Engineer: The target is a bacterial methylated-DNA--[protein]-cysteine S-methyltransferase, and the binder is a 75-residue minibinder.

Target sequence: MSLKSTFLDTPLGSMLAISDEEKLYLLDFAESKGLERKIKILKVKTKLPIIDGNTKPISSVEKELKSYFDGNLQKFNTSLRLVGSEFQKLVWEKLMNVPYGETRSYFTQAKAVGKETAYRAVANANGANRFAIIIPCHRIINNNGELGGYGSGLHRKKWLIEHERKFTTN

Starting design: SMTIEEEVRENFRETMRRLMRELERAIREGASDAVIKDILVKMKIVMPSVLPPEEYRRRFRGLEALAAAGSGRRR

This is the structural model for those sequences.
């Protein structure tokens, strides 16, 4: 058994998608600084080879990404397989509750996961996100309104926030 | 018959050959820096699957230099 990977073109650059035949395991920008580490962790945790190829989950997310970038999709339905610690999964699950077109502070995010004094640990879990855009860590910003960090570059974070706000008011 | 490891390596070699042709074509046709960078980034992801770390670093630096020389000609 193997995982399959495909590069997907987007207006913000190429993304790498990795899945098995049923679920997506990774979606991230090719330029993300943490991508090599995320791939290594995935290989270690699954103990599966990754081979160039396409799957139904990859085709599903490709279609959804096109709709997202066109402003016609606010919620992704492609099935995900979360690979991470229990704390990471909790952070990622709570991130999915941040509505399209909205932002939250790192403080608010930390409170939502019951860790209001450990926002650095929450920010680190955001950076370990396996699913760019789908799990919306781009919607979390500093308490003072500044963008904070984003592994794929602040220009992409800004673009994603502005994109979602644009289509929320339609 | 090939082992699974050999199939994985050949799969990545085929992907790398395709990306090399895309890079050569992009440079020849005077593609934008953004297009060339996108191809180089994909190659950076694929190349460690086919090369040991030392060889990977040397060859990838060579490809960056080639792309930079081609980019200079478009000015």
């Amino acid at each position: 058994m193997s995982l399959k990977s495909t590069f997907l073109d987007t207006p913000l650059g190429s993304m790498l998608a990795i899945s098995d035949e049923e679920k997506l395991y990774l979606l991230d920008f090719a330029e993300s600084k943490g991508l090599e580490r995320k791939i290594k962790i995935l290989k270690v945790k699954t103990k599966l080879p990754i081979i160039d190829g396409n799957t139904k989950p990859i085709s599903s997310v490709e279609k959804e990404l096109k709709s997202y970038f066109d402003g016609n999709l606010q919620k992704f339905n492609t099935s995900l397989r979360l690979v991470g610690s229990e704390f990471q999964k909790l952070v990622w699950e709570k991130l999915m509750n941040v509505p399209y077109g909205e932002t939250r502070s790192y403080f608010t995010q930390a409170k939502a996961v019951g860790k209001e004094t450990a926002y650095r640990a929450v920010a680190n879990a955001n950076g370990a996100n396996r699913f760019a855009i789908i799990i919306p860590c781009h919607r979390i910003i500093n308490n003072n309104g500044e963008l904070g960090g984003y592994g794929s570059g602040l220009h992409r974070k800004k673009w994603l926030i502005e994109h979602e706000r644009k289509f929320t008011t339609n | 018959s090939m082992t699974i490891e050999e199939e994985v390596r050949e799969n990545f070699r085929e992907t790398m050959r395709r990306l090399m042709r895309e890079l050569e074509r992009a440079i020849r046709e005077g593609a934008s820096d953004a297009v060339i960078k996108d191809i180089l980034v994909k190659m950076k992801i694929v190349m460690p699957s086919v090369l040991p770390p030392e060889e990977y670093r040397r060859r990838f630096r060579g490809l960056e230099a080639l792309a930079a020389a081609g980019s200079g000609r478009r000015r």

How does the binder sit?

Analyst: Its first two helices make the contacts. On helix 1, V8, N11, F12 and T15 lie along the target's I50 to D52 strand. On helix 2, V41, I45 and V46 cover a patch formed by the target's F7, A30 and L35, with binder K37, D38 and K42 meeting polar groups nearby. All structures and binding effects here come from computation, not measurement.

Engineer: The best design so far is our reference at each step. Does F12I improve predicted binding over the start?

Analyst: No, predicted binding declines. Binder F12 rests against the target's I50, and the variant has no reliable pose. Isoleucine is still hydrophobic, but may lack the ring's reach and breadth.

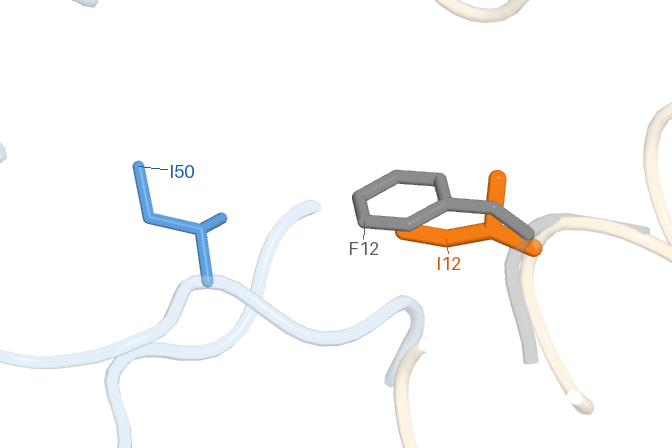
F12I overlaid on the earlier pose near target I50, with the old side chain gray, the new one orange and target residues blue. Dashes in these pictures mark polar contacts in a single prediction; the text goes by what most predictions agree on, which may be fewer bonds.

Engineer: Is K37H a predicted gain, a loss or neutral?

Analyst: A loss. Binder K37 forms a salt bridge with the target's E31. Histidine is shorter and mostly uncharged, so it probably cannot keep that pairing, though the variant's placement is too uncertain to show it.

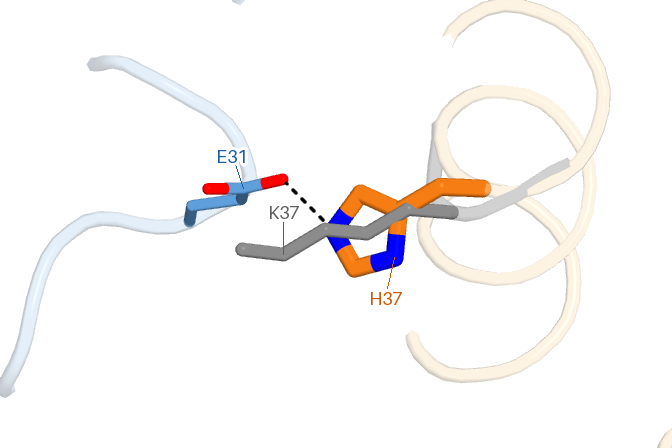
K37H beside target E31.

Engineer: Tell me plainly whether N11Y+K44D helps or harms.

Analyst: It harms predicted binding. Binder N11 touches the target's I51 and D52 and hydrogen-bonds to the D52 backbone, while binder K44 has no lasting contact. No dependable pose emerges. Either the bulky tyrosine or the charge reversal could be responsible.

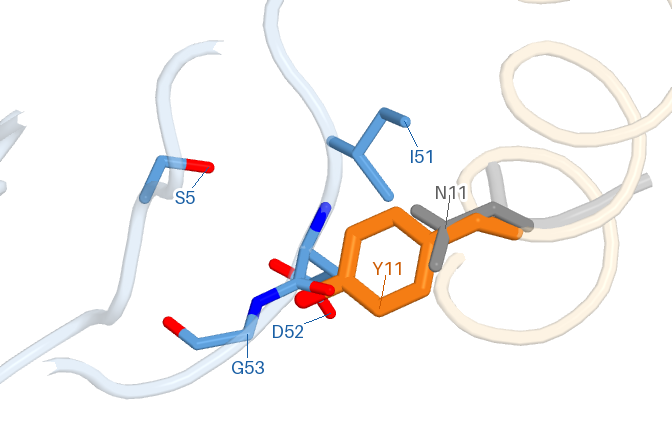
N11Y overlaid on the earlier pose, with target S5, I51, D52 and G53.

Engineer: Does N11I bind better than the reference?

Analyst: No, it is predicted to bind less well, again without a settled pose. Isoleucine's side chain cannot hydrogen-bond to the target's D52 backbone. Together with the tyrosine result, that suggests this position suits a compact amide.

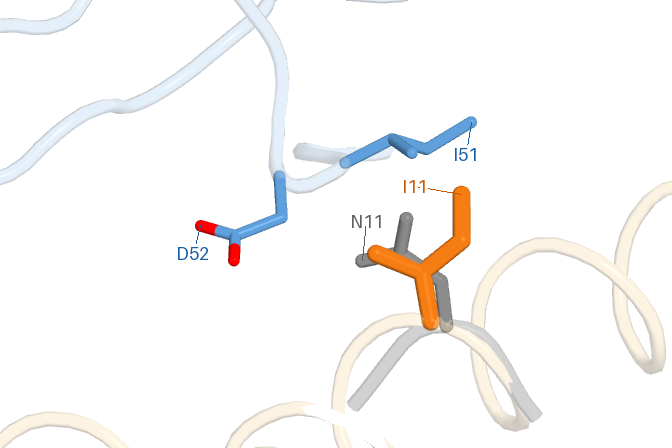
N11I overlaid on the earlier pose, with target I51 and D52.

Engineer: How would you label K44R?

Analyst: A predicted gain. Where the binder's lysine had no steady partner, arginine forms a salt bridge with the target's E36. The charge is the same, so its longer reach and broad guanidinium group probably make the difference. An acidic partner would also disfavor the aspartate tried here earlier. Elsewhere, binder F12 now touches target D52, and binder D38 trades one like-charged target neighbor, D9, for another, E31. K44R joins the reference.

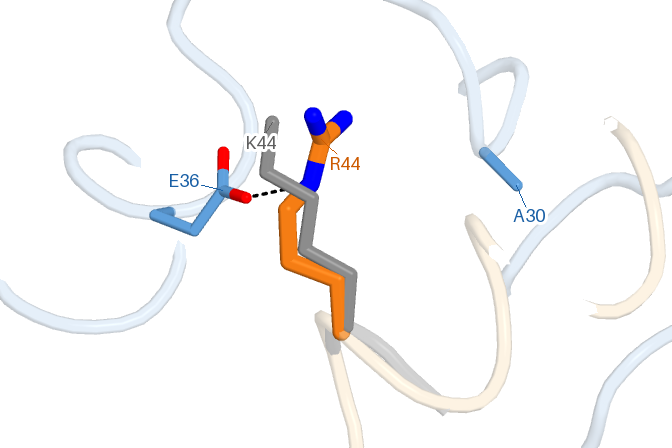
K44R with target A30 and E36.

Engineer: Does V8T help or harm?

Analyst: It harms predicted binding badly. Binder V8 only grazes the target's P49, I50 and I51, yet the variant cannot be placed with confidence. Threonine swaps a methyl for a hydroxyl, which may suit those nonpolar neighbors poorly. Such light contact does not explain so large a drop.

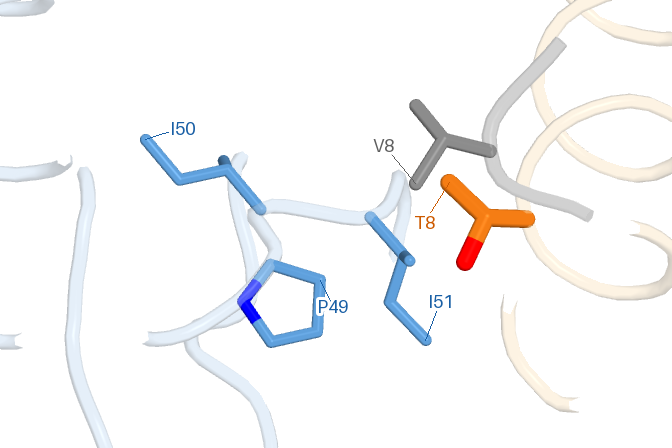
V8T with target P49, I50 and I51.

Engineer: Is F12H+I45V an improvement on the reference?

Analyst: No, predicted binding falls sharply, with no trustworthy pose. In the reference, binder F12 lies against the target's I51 and D52, and binder I45 against its F7, A30 and L35. Histidine makes one contact more polar and valine shortens the other. Both could cost hydrophobic packing, and their effects cannot be separated.

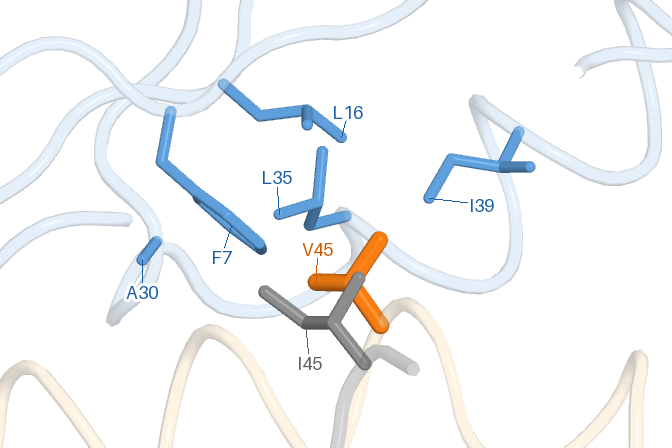
I45V overlaid on the earlier pose, with target F7, L16, A30, L35 and I39.

Engineer: Gain, loss or neutral for V41M?

Analyst: A large predicted loss. Binder V41 sits against the target's A30 and E31, and with methionine the pose becomes uncertain. My inference is that a long, unbranched side chain fits poorly where the helix comes close to that target loop.

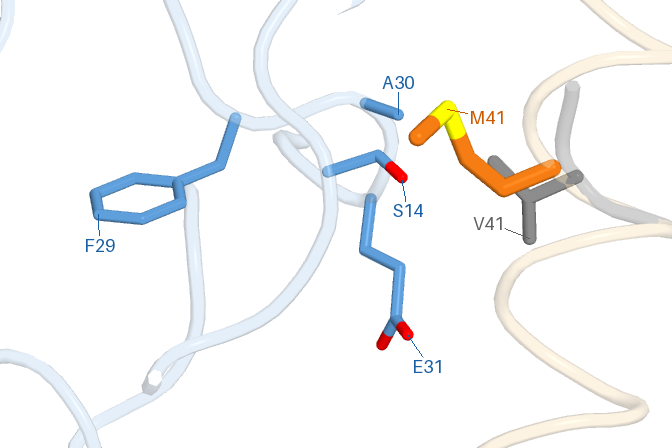
V41M overlaid on the earlier pose, with target S14, F29, A30 and E31.

Engineer: Does I4E+K37R help or hurt?

Analyst: It hurts in the prediction. Binder E4 touches the target's P49, as isoleucine did. Binder R37 keeps the salt bridge to target E31 but loses lysine's packing against it, and binder N11 comes away from target I51. Thinner packing may be the cost, but neither change can be blamed alone.

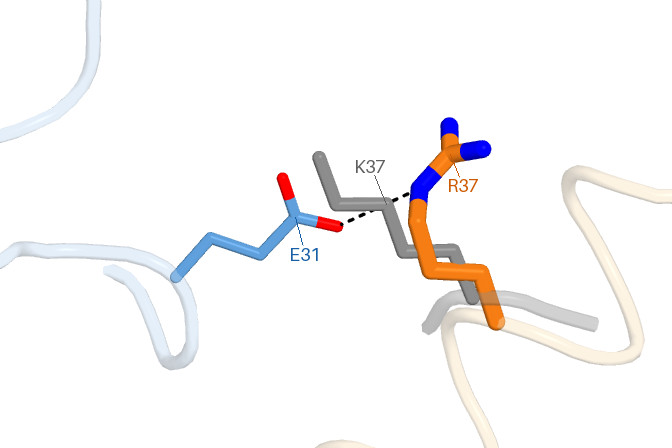
K37R beside target E31.

Engineer: Does V8K improve on the reference?

Analyst: No, computed binding declines. The lysine finds no steady contact and the binder shifts. Binder N11 leaves target I51, and its hydrogen bond moves from the target's D52 backbone to that of I50. Target P49 now meets binder E7 and N11 instead of I4. As with threonine, a polar group seems unwelcome at position 8.

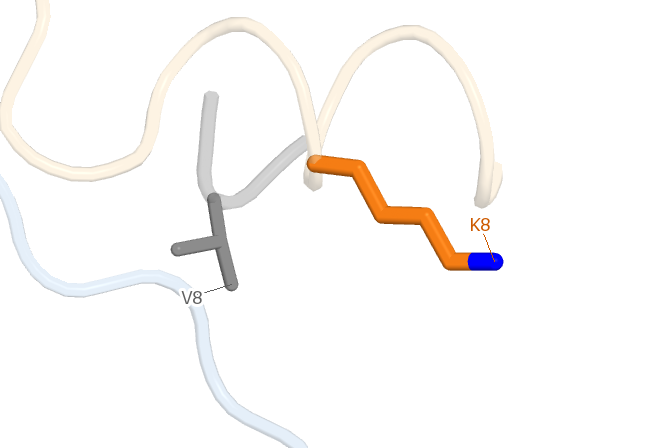
V8K with the old binder overlaid on the new pose and no target residue near enough to draw.

Engineer: What label does P48F get?

Analyst: A large predicted gain. The binder's proline had no stable contact, whereas phenylalanine lies against E36, I39 and K40 on a target helix. The ring probably covers the isoleucine and the nonpolar stems of its charged neighbors, and removing proline may also ease the binder's helix.

Helix 1 adjusts too. Binder V8 packs against target P49, R18 forms a salt bridge with target D52, T15 trades its hydrogen bond to D52 for packing, and F12 loses touch with target I51 and D52. P48F is carried forward alongside K44R.

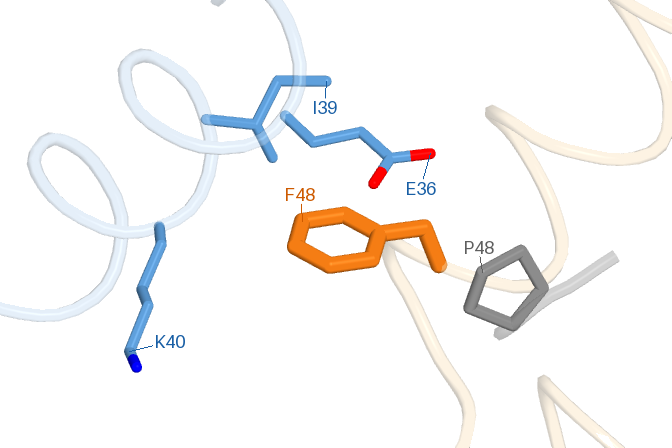
P48F with target E36, I39 and K40.

Engineer: Plainly, does I4H+F48D help or harm?

Analyst: It does heavy harm to predicted binding. Binder H4 leaves target P49 and hydrogen-bonds to the target's M1 backbone and S2. Binder D48 makes a backbone hydrogen bond to target K43, but gives up the ring's contacts with I39 and K40 and puts negative charge beside target E36. Binder Y56 also loses its hydrogen bond to E36, and binder V46 leaves target F7. I suspect the aspartate, although this pair does not isolate it.

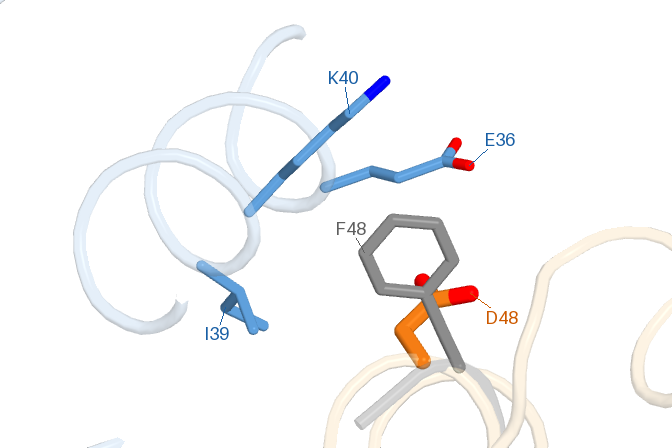
F48D with target E36, I39 and K40.

Engineer: Does S49A bind better than the reference?

Analyst: No, predicted binding is on a par. Binder residue 49 hydrogen-bonds to the target's K43 through its backbone, so the serine hydroxyl appears dispensable. Binder I45 loses a contact with target L16 at no clear cost. The reference stays as it is.

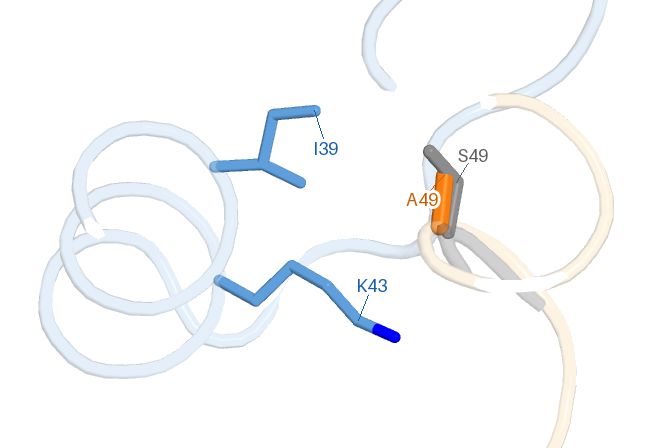
S49A with target I39 and K43.

Engineer: How do you classify I4K?

Analyst: Neutral, as modelled. The binder exchanges packing against target P49 for a hydrogen bond to target S2, and its F48 loses contact with target K40. Position 4 seems able to trade one edge contact for another. The change is not kept.

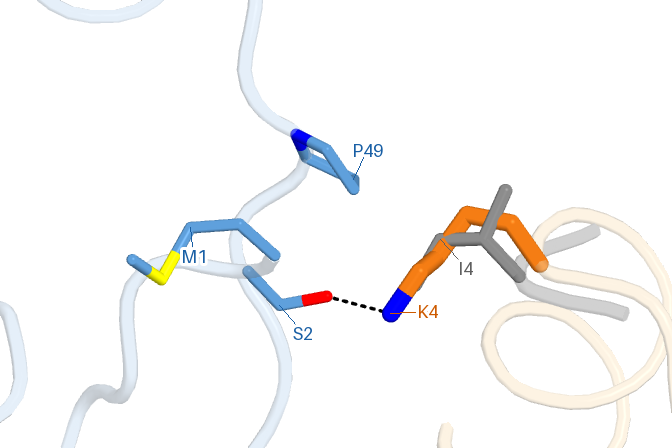
I4K with target M1, S2 and P49.

Engineer: Does S49A+Y56W help or harm?

Analyst: It helps predicted binding. Binder A49 keeps the backbone hydrogen bond to target K43. On binder helix 3, Y56 had a hydrogen bond to target E36, while tryptophan has no steady target contact. Binder I45 also loses target L16, and binder F48 loses target K40.

Since S49A alone is neutral, the gain points to Y56W, at least in the presence of A49. The contacts do not explain it, though better packing within the binder is conceivable. Both changes enter the reference.

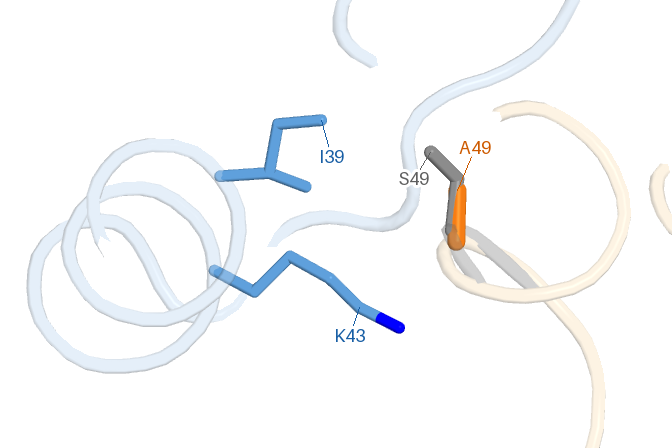
S49A, from the S49A+Y56W variant, with target I39 and K43.

Engineer: Does V41I improve binding over that reference?

Analyst: No, the prediction is about level. The binder's valine touches target A30, and isoleucine reaches E31 as well, without a clear benefit. Unlike methionine, it keeps valine's branching next to the backbone, which may be why it fits. Valine stays.

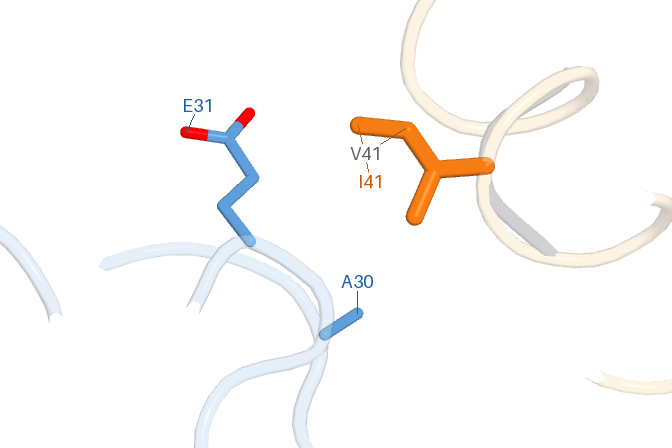
V41I with target A30 and E31.

Engineer: Which design is best overall?

Analyst: The one carrying K44R+P48F+S49A+Y56W. It is predicted to bind far better than the start, and its modelled interface is confident.

Final design: SMTIEEEVRENFRETMRRLMRELERAIREGASDAVIKDILVKMRIVMFAVLPPEEWRRRFRGLEALAAAGSGRRR

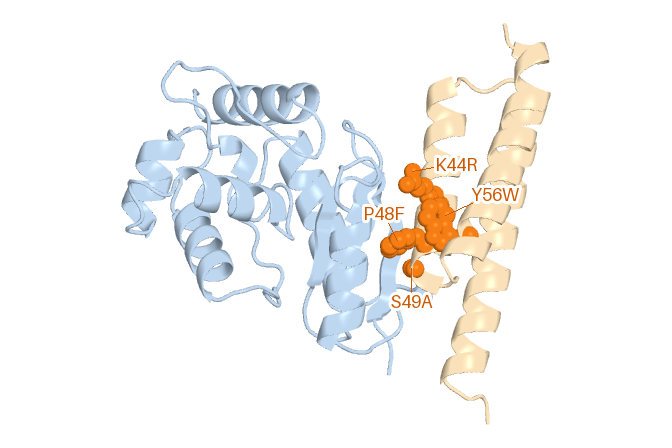
The whole final complex, with the target pale blue, the binder pale orange and side chains that differ from the start as orange spheres.

Engineer: So what does this target want from a binder?

Analyst: The predictions favor a hydrophobic face on binder helix 2: a compact, branched residue at 41 against target A30, I45 and V46 over target F7, and an aromatic ring at 48 against target E36 and I39. Around that face, binder R44 pairs with target E36, D38 hydrogen-bonds to target S14, K42 rests on target F7, and the backbone at 49 meets target K43.

On helix 1, they favor nonpolar V8 against target P49 and I51, the N11 amide at the target's D52 backbone, and T15 and R18 alongside D52. Binder F12, K37 and W56 are worth keeping although they have no steady target contact in the final model. Position 49 accepts serine or alanine, and position 4 isoleucine or lysine.

The predictions disfavor polar residues at binder position 8, replacing N11 with a hydrophobic residue, and methionine at 41. On weaker evidence from paired changes, they also argue against shortening I45 or placing acidic residues at 44 or 48, close to the target's E36.